# Designing a minibinder against uridine/cytidine kinase

The target is a uridine/cytidine kinase from Sedimentisphaera. Its site is a largely helical surface where hydrophobic side chains lie beside polar and charged ones.

Target sequence: MSTLILIAGGSCSGKSTLCSTVQSRMEPECVVIPTDNFYKDLSSFSEEQLLNHNFDMPSAIDESWLCSAAASLSDSMPAELPVYDFSTHTRTSETKIVQPAEFVFIEGLFTLCQQSLLELASLKVFVECAADIRLARRVIRDTSQRGRDVESVINQYLSTVRPMHDKYICPSRTKADCVFSGEGDMERITDELIDKISDLRKSG

Starting binder, 80 residues: MDDDDDFDDDNAFFKNPKEMFDAFKEYRAKFELEGEFDEDGLFDFVLLFVQLLLEAYDSGNFERMPELFERYRAARRARQ

Here is the predicted structure of the unmutated complex.
């Protein structure tokens, strides 16, 4: 049986960085499953439907496929994962086979909103970060790296990102076994998480 | 008339969201050209902008917003 670890937190909270830093220290003993590859296929949507689609709510994720993959990996079985094209918002025709590891990290905005994942998990982690810091990080990323206009980033934040965070992501923090600050020293936070994971092995 | 070219105007306020976005773009470009942004400087500038913007949206009052440029410069001097 593989040990399943859920990592949640808001957009730009530092959750992905924490996950990748832990992975680099623990390979080959762990695998990371980012949930953003599990967005539903929108290839049947018109351009108008795509412009109006809310990607910031749990129902945007293919929960059935995600939970099936998580269950397989938890049983130390390979899982078939979708491959998502973020430029077209469609699922490609290809899939990826992921081999289990001793530790399986499932990382994403809504991992603590999904009861099936909560029931499988051995450790539930929430990465906390102040809303203004997360928004500042998002503005820098999107205007510097993704070519977005700052007004567009702010309007999206106010209209969907913040309301959906307050409705789904923030309350899911209460499901966490531990909460780390994404504002602090990532190396120290990584050390703390690895210590928690070592306790799960219970080799003593 | 537009008096945005006077940094020393003690009564300068953001009057609406467009003015805040325009000021943000103008000062960000200016500070990038002047080499003002190191790793922390860009973050401090954007964080200040975000904090002022969210306060204005939450209150609905854009008319008495603090001067973005002066608060950024003061924060940089304090870190020296």
């Amino acid at each position: 049986m593989s040990t399943l670890i859920l990592i949640a937190g808001g957009s730009c909270s530092g959750k992905s960085t924490l996950c990748s830093t832990v992975q680099s220290r623990m390979e080959p003993e762990c695998v990371v499953i980012p949930t953003d590859n599990f967005y539903k296929d929108l290839s049947s949507f018109s351009e108008e439907q795509l412009l109006n689609h809310n990607f910031d709510m749990p129902s945007a994720i293919d929960e059935s496929w995600l939970c099936s993959a998580a269950a397989s990996l938890s049983d130390s079985m390979p899982a078939e994962l979708p491959v998502y094209d973020f430029s077209t918002h469609t699922r490609t025709s290809e899939t990826k086979i992921v081999q289990p590891a001793e530790f399986v990290f499932i990382e994403g905005l809504f991992t603590l909103c999904q009861q099936s994942l909560l029931e499988l998990a051995s450790l539930k982690v929430f990465v906390e970060c102040a809303a203004d810091i997360r928004l500042a990080r998002r503005v820098i990323r999107d205007t510097s790296q993704r070519g977005r206009d700052v007004e567009s980033v702010i309007n999206q934040y106010l209209s969907t990102v913040r309301p959906m965070h307050d409705k789904y992501i923030c309350p899911s923090r209460t499901k966490a076994d531990c909460v780390f600050s994404g504002e602090g020293d990532m190396e120290r936070i990584t050390d703390e998480l690895i210590d928690k994971i070592s306790d799960l092995r219970k080799s003593g | 008339m537009d008096d945005d070219d006077d940094f020393d105007d003690d009564n300068a306020f953001f009057k609406n969201p467009k003015e805040m976005f325009d000021a943000f773009k103008e000062y960000r470009a200016k500070f990038e050209l002047e080499g003002e942004f190191d790793e922390d400087g860009l973050f401090d500038f954007v964080l200040l902008f975000v904090q002022l913007l969210l306060e204005a949206y939450d209150s609905g009052n854009f008319e008495r917003m603090p001067e973005l440029f002066e608060r950024y410069r003061a924060a940089r001097r304090a870190r020296q």

Every structure and change in binding described here is computed rather than measured. Each variant mutates the binder that is the running best at that point.

## The second and third helices

Q: What comes of mutating proline 17 to leucine and valine 46 to alanine?

A: The pair is predicted to be strongly deleterious. Pro17 makes no stable contact, but Val46 nestles against target Ala136, Val139 and Ile140. The variant has no reliable placement, perhaps because alanine underfills that patch.

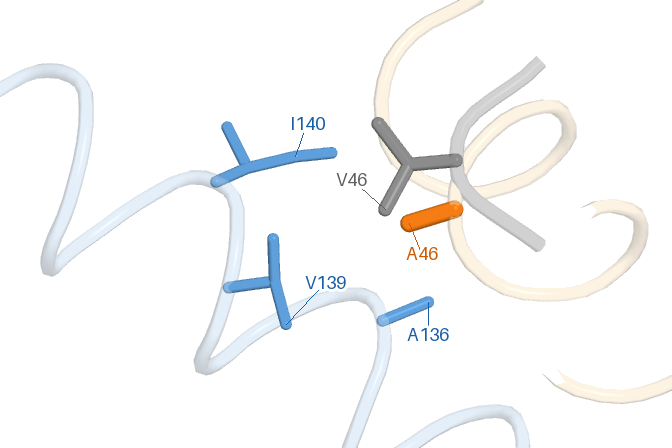
Valine 46 to alanine is overlaid on the earlier pose, with the old side chain gray, the new one orange, and target Ala136, Val139 and Ile140 blue. Each close-up shows one of several predicted models, with close polar atoms joined by dashes; some don't hold up in repeat predictions, and the text doesn't count them.

Q: What about phenylalanine 21 to valine with glutamine 51 to proline?

A: A large deleterious effect is predicted, with no convincing complex. Phe21 normally covers target Val150, Glu151 and Ile154, while Gln51 hydrogen-bonds to target Asp132. Valine offers less surface, and proline may distort the third helix.

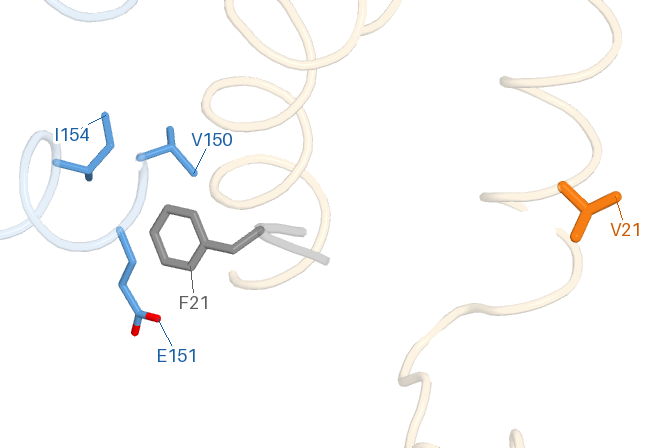
Phenylalanine 21 to valine is overlaid on the earlier pose beside target Val150, Glu151 and Ile154.

Q: How do valine 50 to serine and leucine 54 to phenylalanine fare?

A: They are predicted to be highly deleterious, leaving the placement uncertain. Both original residues touch target Leu135, and Val50 also meets target Asp132 and Ala136. Serine may bury an unpartnered hydroxyl, or phenylalanine may crowd its neighbours.

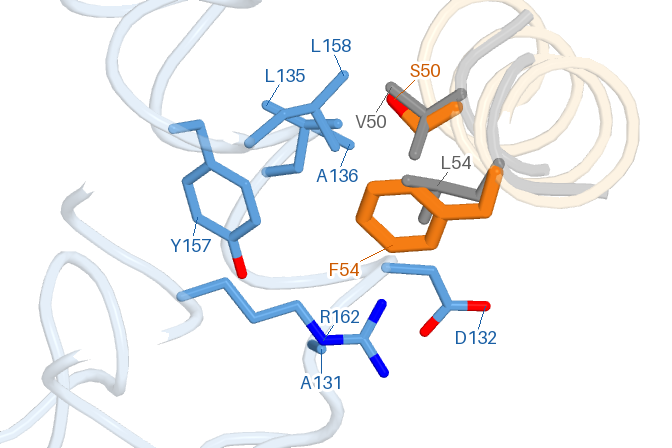
Valine 50 to serine and leucine 54 to phenylalanine appear near target Asp132, Leu135 and Ala136.

## Around the contact face

Q: What follows from aspartate 9 to asparagine and phenylalanine 14 to lysine?

A: The combination is predicted to be neutral, so the starting design remains the running best. Neither first-helix position engages the target consistently, before or after.

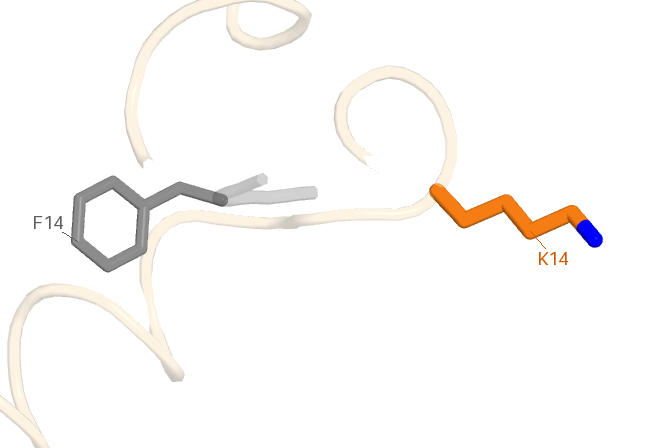
Phenylalanine 14 to lysine is shown with no target residue nearby.

Q: And phenylalanine 14 to lysine with serine 59 to threonine?

A: This variant is predicted to be beneficial and becomes the running best, carrying both mutations forward. Neither position holds a lasting contact in either design, so their contacts do not explain the gain, and neither mutation can be credited alone.

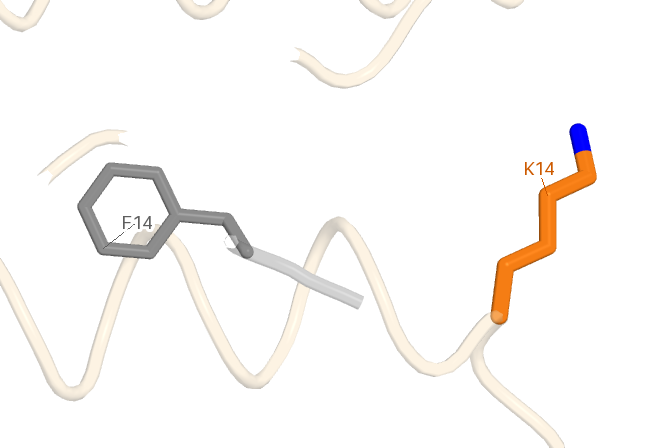
Phenylalanine 14 to lysine appears without target neighbours.

## The hydrophobic centre

Q: What happens with phenylalanine 21 to tryptophan and leucine 42 to valine?

A: The prediction is strongly deleterious, without a dependable binding geometry. Tryptophan may fit poorly where Phe21 meets target Val150, Glu151 and Ile154, and valine may fall short of target Ile140, which Leu42 reaches.

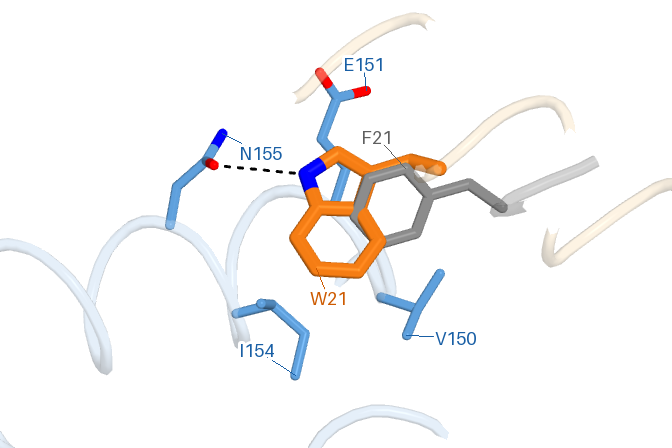
Phenylalanine 21 to tryptophan is shown with target Val150, Glu151, Ile154 and Asn155.

Q: What of valine 46 to alanine with aspartate 58 to glutamate?

A: Together they are predicted to be severely deleterious, and no clear pose emerges. Asp58, initially salt-bridged to target Arg162, has no stable contact in the running best. Trimming Val46 away from target Ala136, Val139 and Ile140 therefore seems the likelier cause.

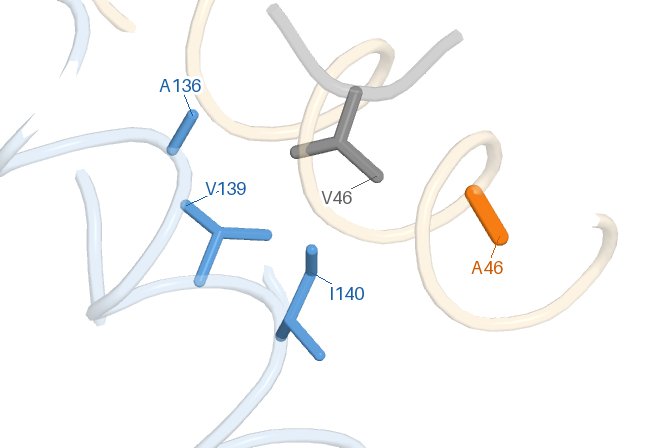
Valine 46 to alanine is overlaid on the earlier pose near target Ala136, Val139 and Ile140.

Q: How does aspartate 10 to alanine combine with phenylalanine 21 to tryptophan?

A: The result is predicted to be highly deleterious, with uncertain docking. Asp10 has no regular target partner, so suspicion falls on the larger ring facing target Val150 and Ile154.

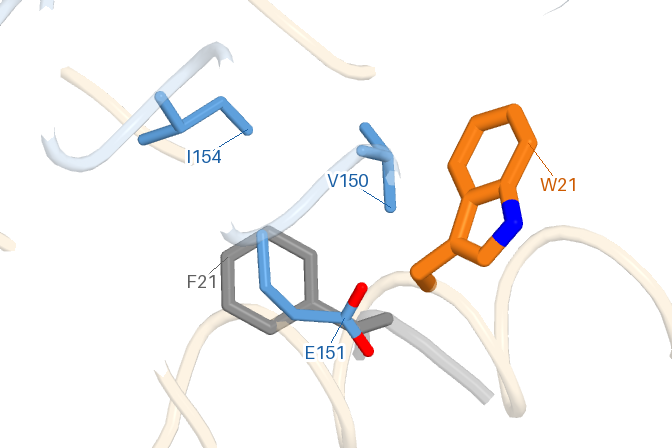
Phenylalanine 21 to tryptophan appears beside target Val150, Glu151 and Ile154.

Q: What if proline 17 to leucine accompanies phenylalanine 21 to tryptophan?

A: This is predicted to be strongly deleterious. The binder shifts: Trp21 lies against target Val139 and Val150, while the formerly uninvolved position 17 takes over target Glu151 and Ile154 from Phe21. Binder Phe13 gains target Leu158, Leu54 gains target Asp132, and Asp58 pairs with target Arg162.

However, binder Phe24 and Lys25 leave target Val150, and Lys25 loses its salt bridge to target Asp149. The new contacts apparently do not compensate for the disturbed fit.

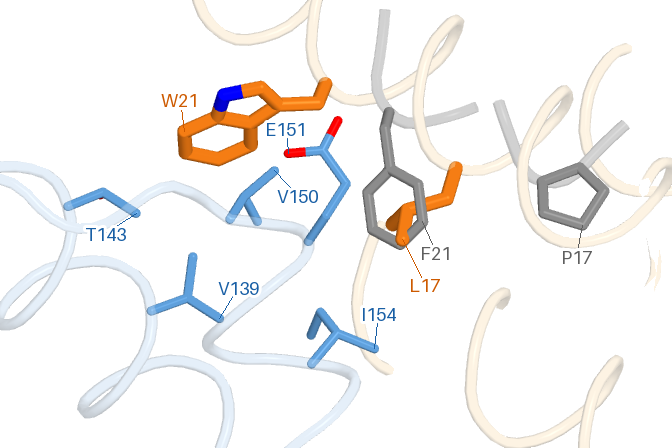
Proline 17 to leucine and phenylalanine 21 to tryptophan appear with target Val139, Val150, Glu151 and Ile154.

Q: And phenylalanine 21 to tryptophan with valine 46 to alanine?

A: A large deleterious change is predicted, with no settled pose. Phe21 faces target Val150 and Ile154, whereas Val46 faces the patch around target Val139, so bulk added at one probably cannot replace bulk removed at the other.

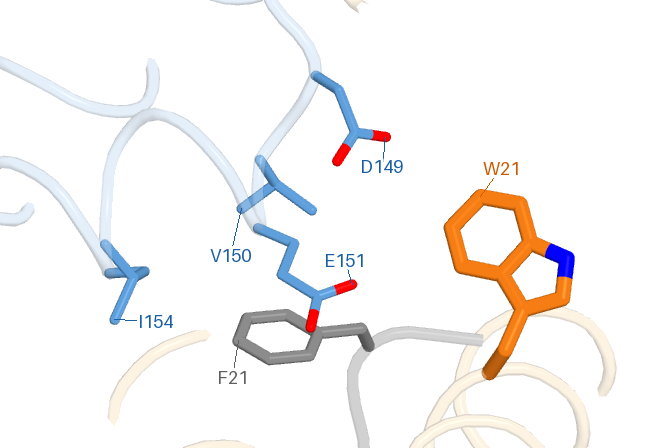
Phenylalanine 21 to tryptophan is overlaid on the earlier pose by target Asp149, Val150, Glu151 and Ile154.

Q: What do leucine 42 to tyrosine and phenylalanine 43 to tryptophan do?

A: They are predicted to be severely deleterious, and the binder cannot be placed reliably. Both original side chains rest on target Ile140, with Phe43 also reaching target Ile133 and Ala136. Enlarging these neighbours may hold the helices apart.

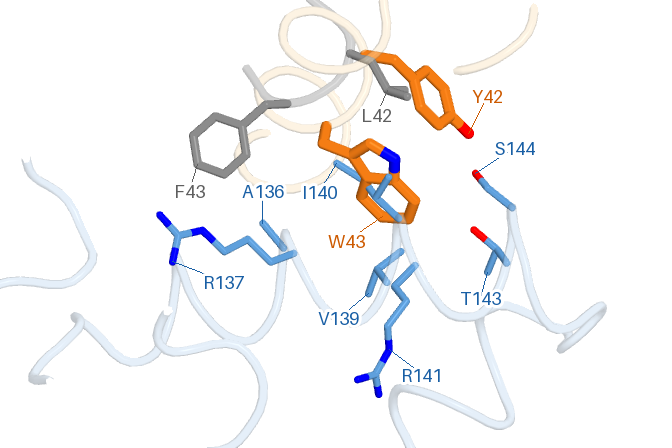
Leucine 42 to tyrosine and phenylalanine 43 to tryptophan are overlaid on the earlier pose near target Ala136, Arg137 and Ile140.

Q: How about phenylalanine 21 to arginine and leucine 42 to aspartate?

A: The pair is predicted to be strongly deleterious. The binder adopts a different pose in which neither new residue keeps a contact. Charged groups are costly to bury, and probably suit target Val150, Ile154 and Ile140 far less than the original hydrophobic side chains do.

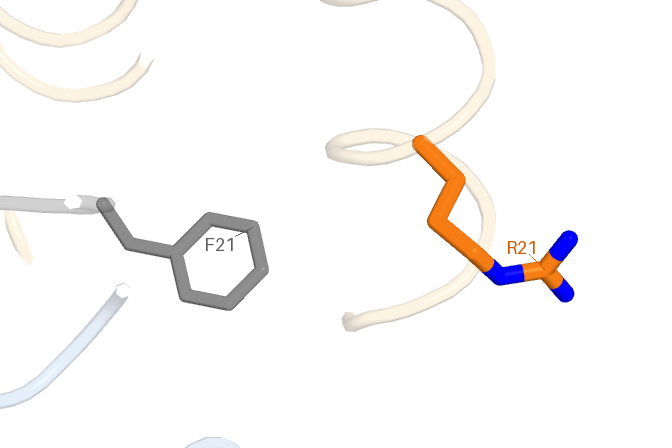
Phenylalanine 21 to arginine is shown in the new pose, with no target residue nearby.

## The binder's helices and their surroundings

Q: What results from aspartate 44 to leucine and glutamine 51 to arginine?

A: The variant is predicted to be beneficial, and both mutations enter the running best. Gln51 hydrogen-bonds to target Asp132, whereas Arg51 lies against it and forms a salt bridge. That charge pairing plausibly helps, though position 44, without a stable contact before or after, may also contribute.

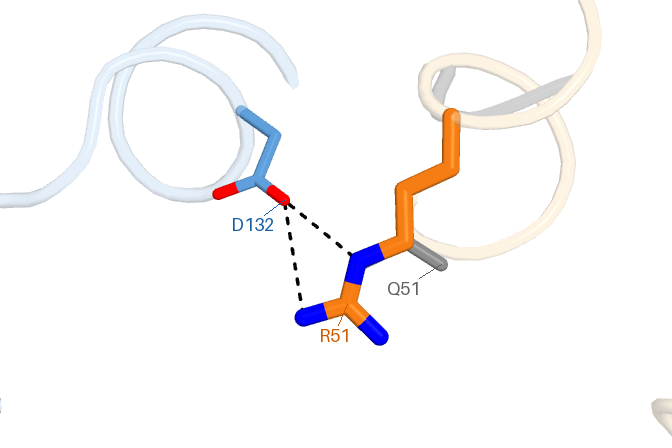
Glutamine 51 to arginine is shown beside target Asp132.

Q: How does phenylalanine 21 to tryptophan fare with glutamate 70 to lysine?

A: The predicted effect is highly deleterious, with no trustworthy complex. Glu70, in the fourth helix, does not steadily touch the target, so a disrupted fit against target Val150 and Ile154 is again the simpler reading.

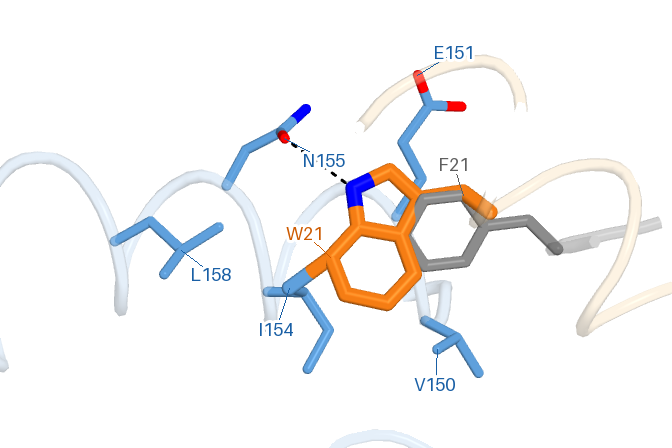
Phenylalanine 21 to tryptophan appears with target Val150, Glu151, Ile154 and Leu158.

Q: What do proline 17 to leucine and valine 46 to alanine do in this running best?

A: They are again predicted to be strongly deleterious, leaving the pose unresolved. Pro17 still has no target partner, and Arg51 seemingly cannot offset what may be a gap beside target Ala136, Val139 and Ile140.

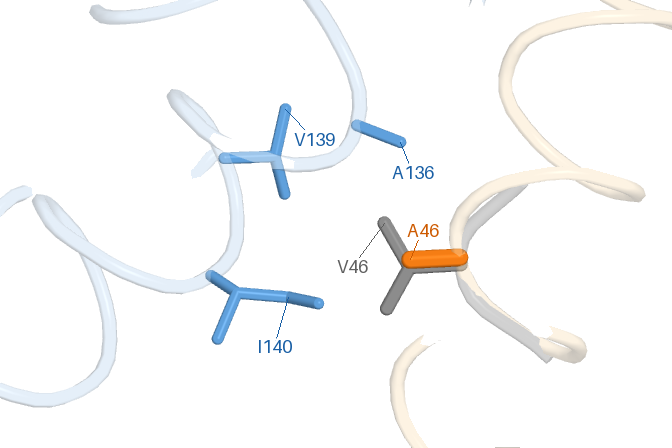
Valine 46 to alanine is shown with target Ala136, Val139 and Ile140.

Q: What about glutamate 36 to lysine and arginine 76 to isoleucine?

A: This variant is predicted to be severely deleterious. Neither loop position 36 nor fourth-helix position 76 engages the target consistently in either design, and binder Phe49 gains a contact with target Val150. The contacts leave this loss unexplained.

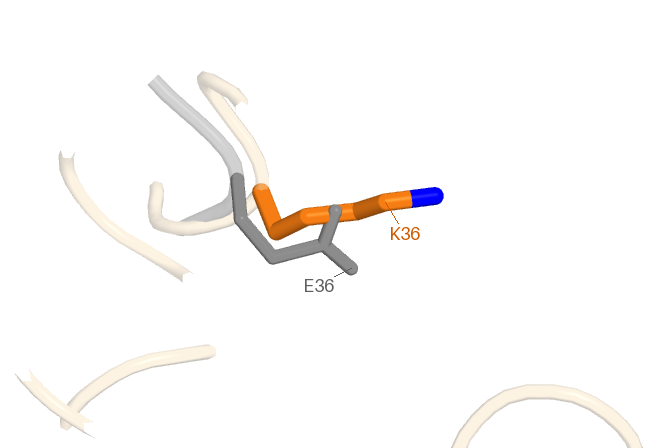
Glutamate 36 to lysine appears with no target residue nearby.

## The whole interface

The overall best combines phenylalanine 14 to lysine, aspartate 44 to leucine, glutamine 51 to arginine and serine 59 to threonine. Together they are predicted to be strongly beneficial relative to the start, and the interface is modelled with confidence.

Final sequence: MDDDDDFDDDNAFKKNPKEMFDAFKEYRAKFELEGEFDEDGLFLFVLLFVRLLLEAYDTGNFERMPELFERYRAARRARQ

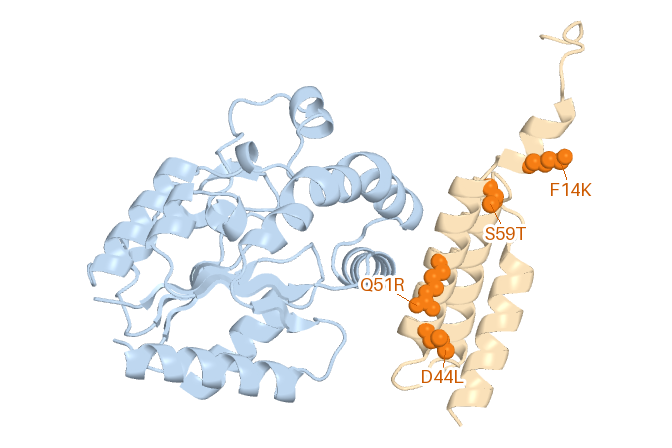
The final complex shows the target in pale blue, the binder in pale orange and the mutated side chains as orange spheres.

The predictions favor a closely fitted hydrophobic face. Binder Phe21 and Phe24 cover the region around target Val150, while binder Leu42, Phe43, Val46, Leu47 and Val50 follow the target helix bearing Ala136 and Ile140. Binder Leu53, Leu54 and Tyr57 extend that face to target Ile154, Leu135 and Leu158.

At the polar edges, the favored design pairs Arg51 with target Asp132. It also retains Lys25 against target Asp149 and Arg28 hydrogen-bonded to target Thr143 and Ser144, though neither is varied.

Because the mutations come in pairs, individual preferences remain inferences. The predictions favor phenylalanine at binder position 21 and valine at 46. They argue against resizing the central side chains, placing charged or polar groups on hydrophobic patches, putting proline within the third helix, and assuming that mutations outside the interface are harmless.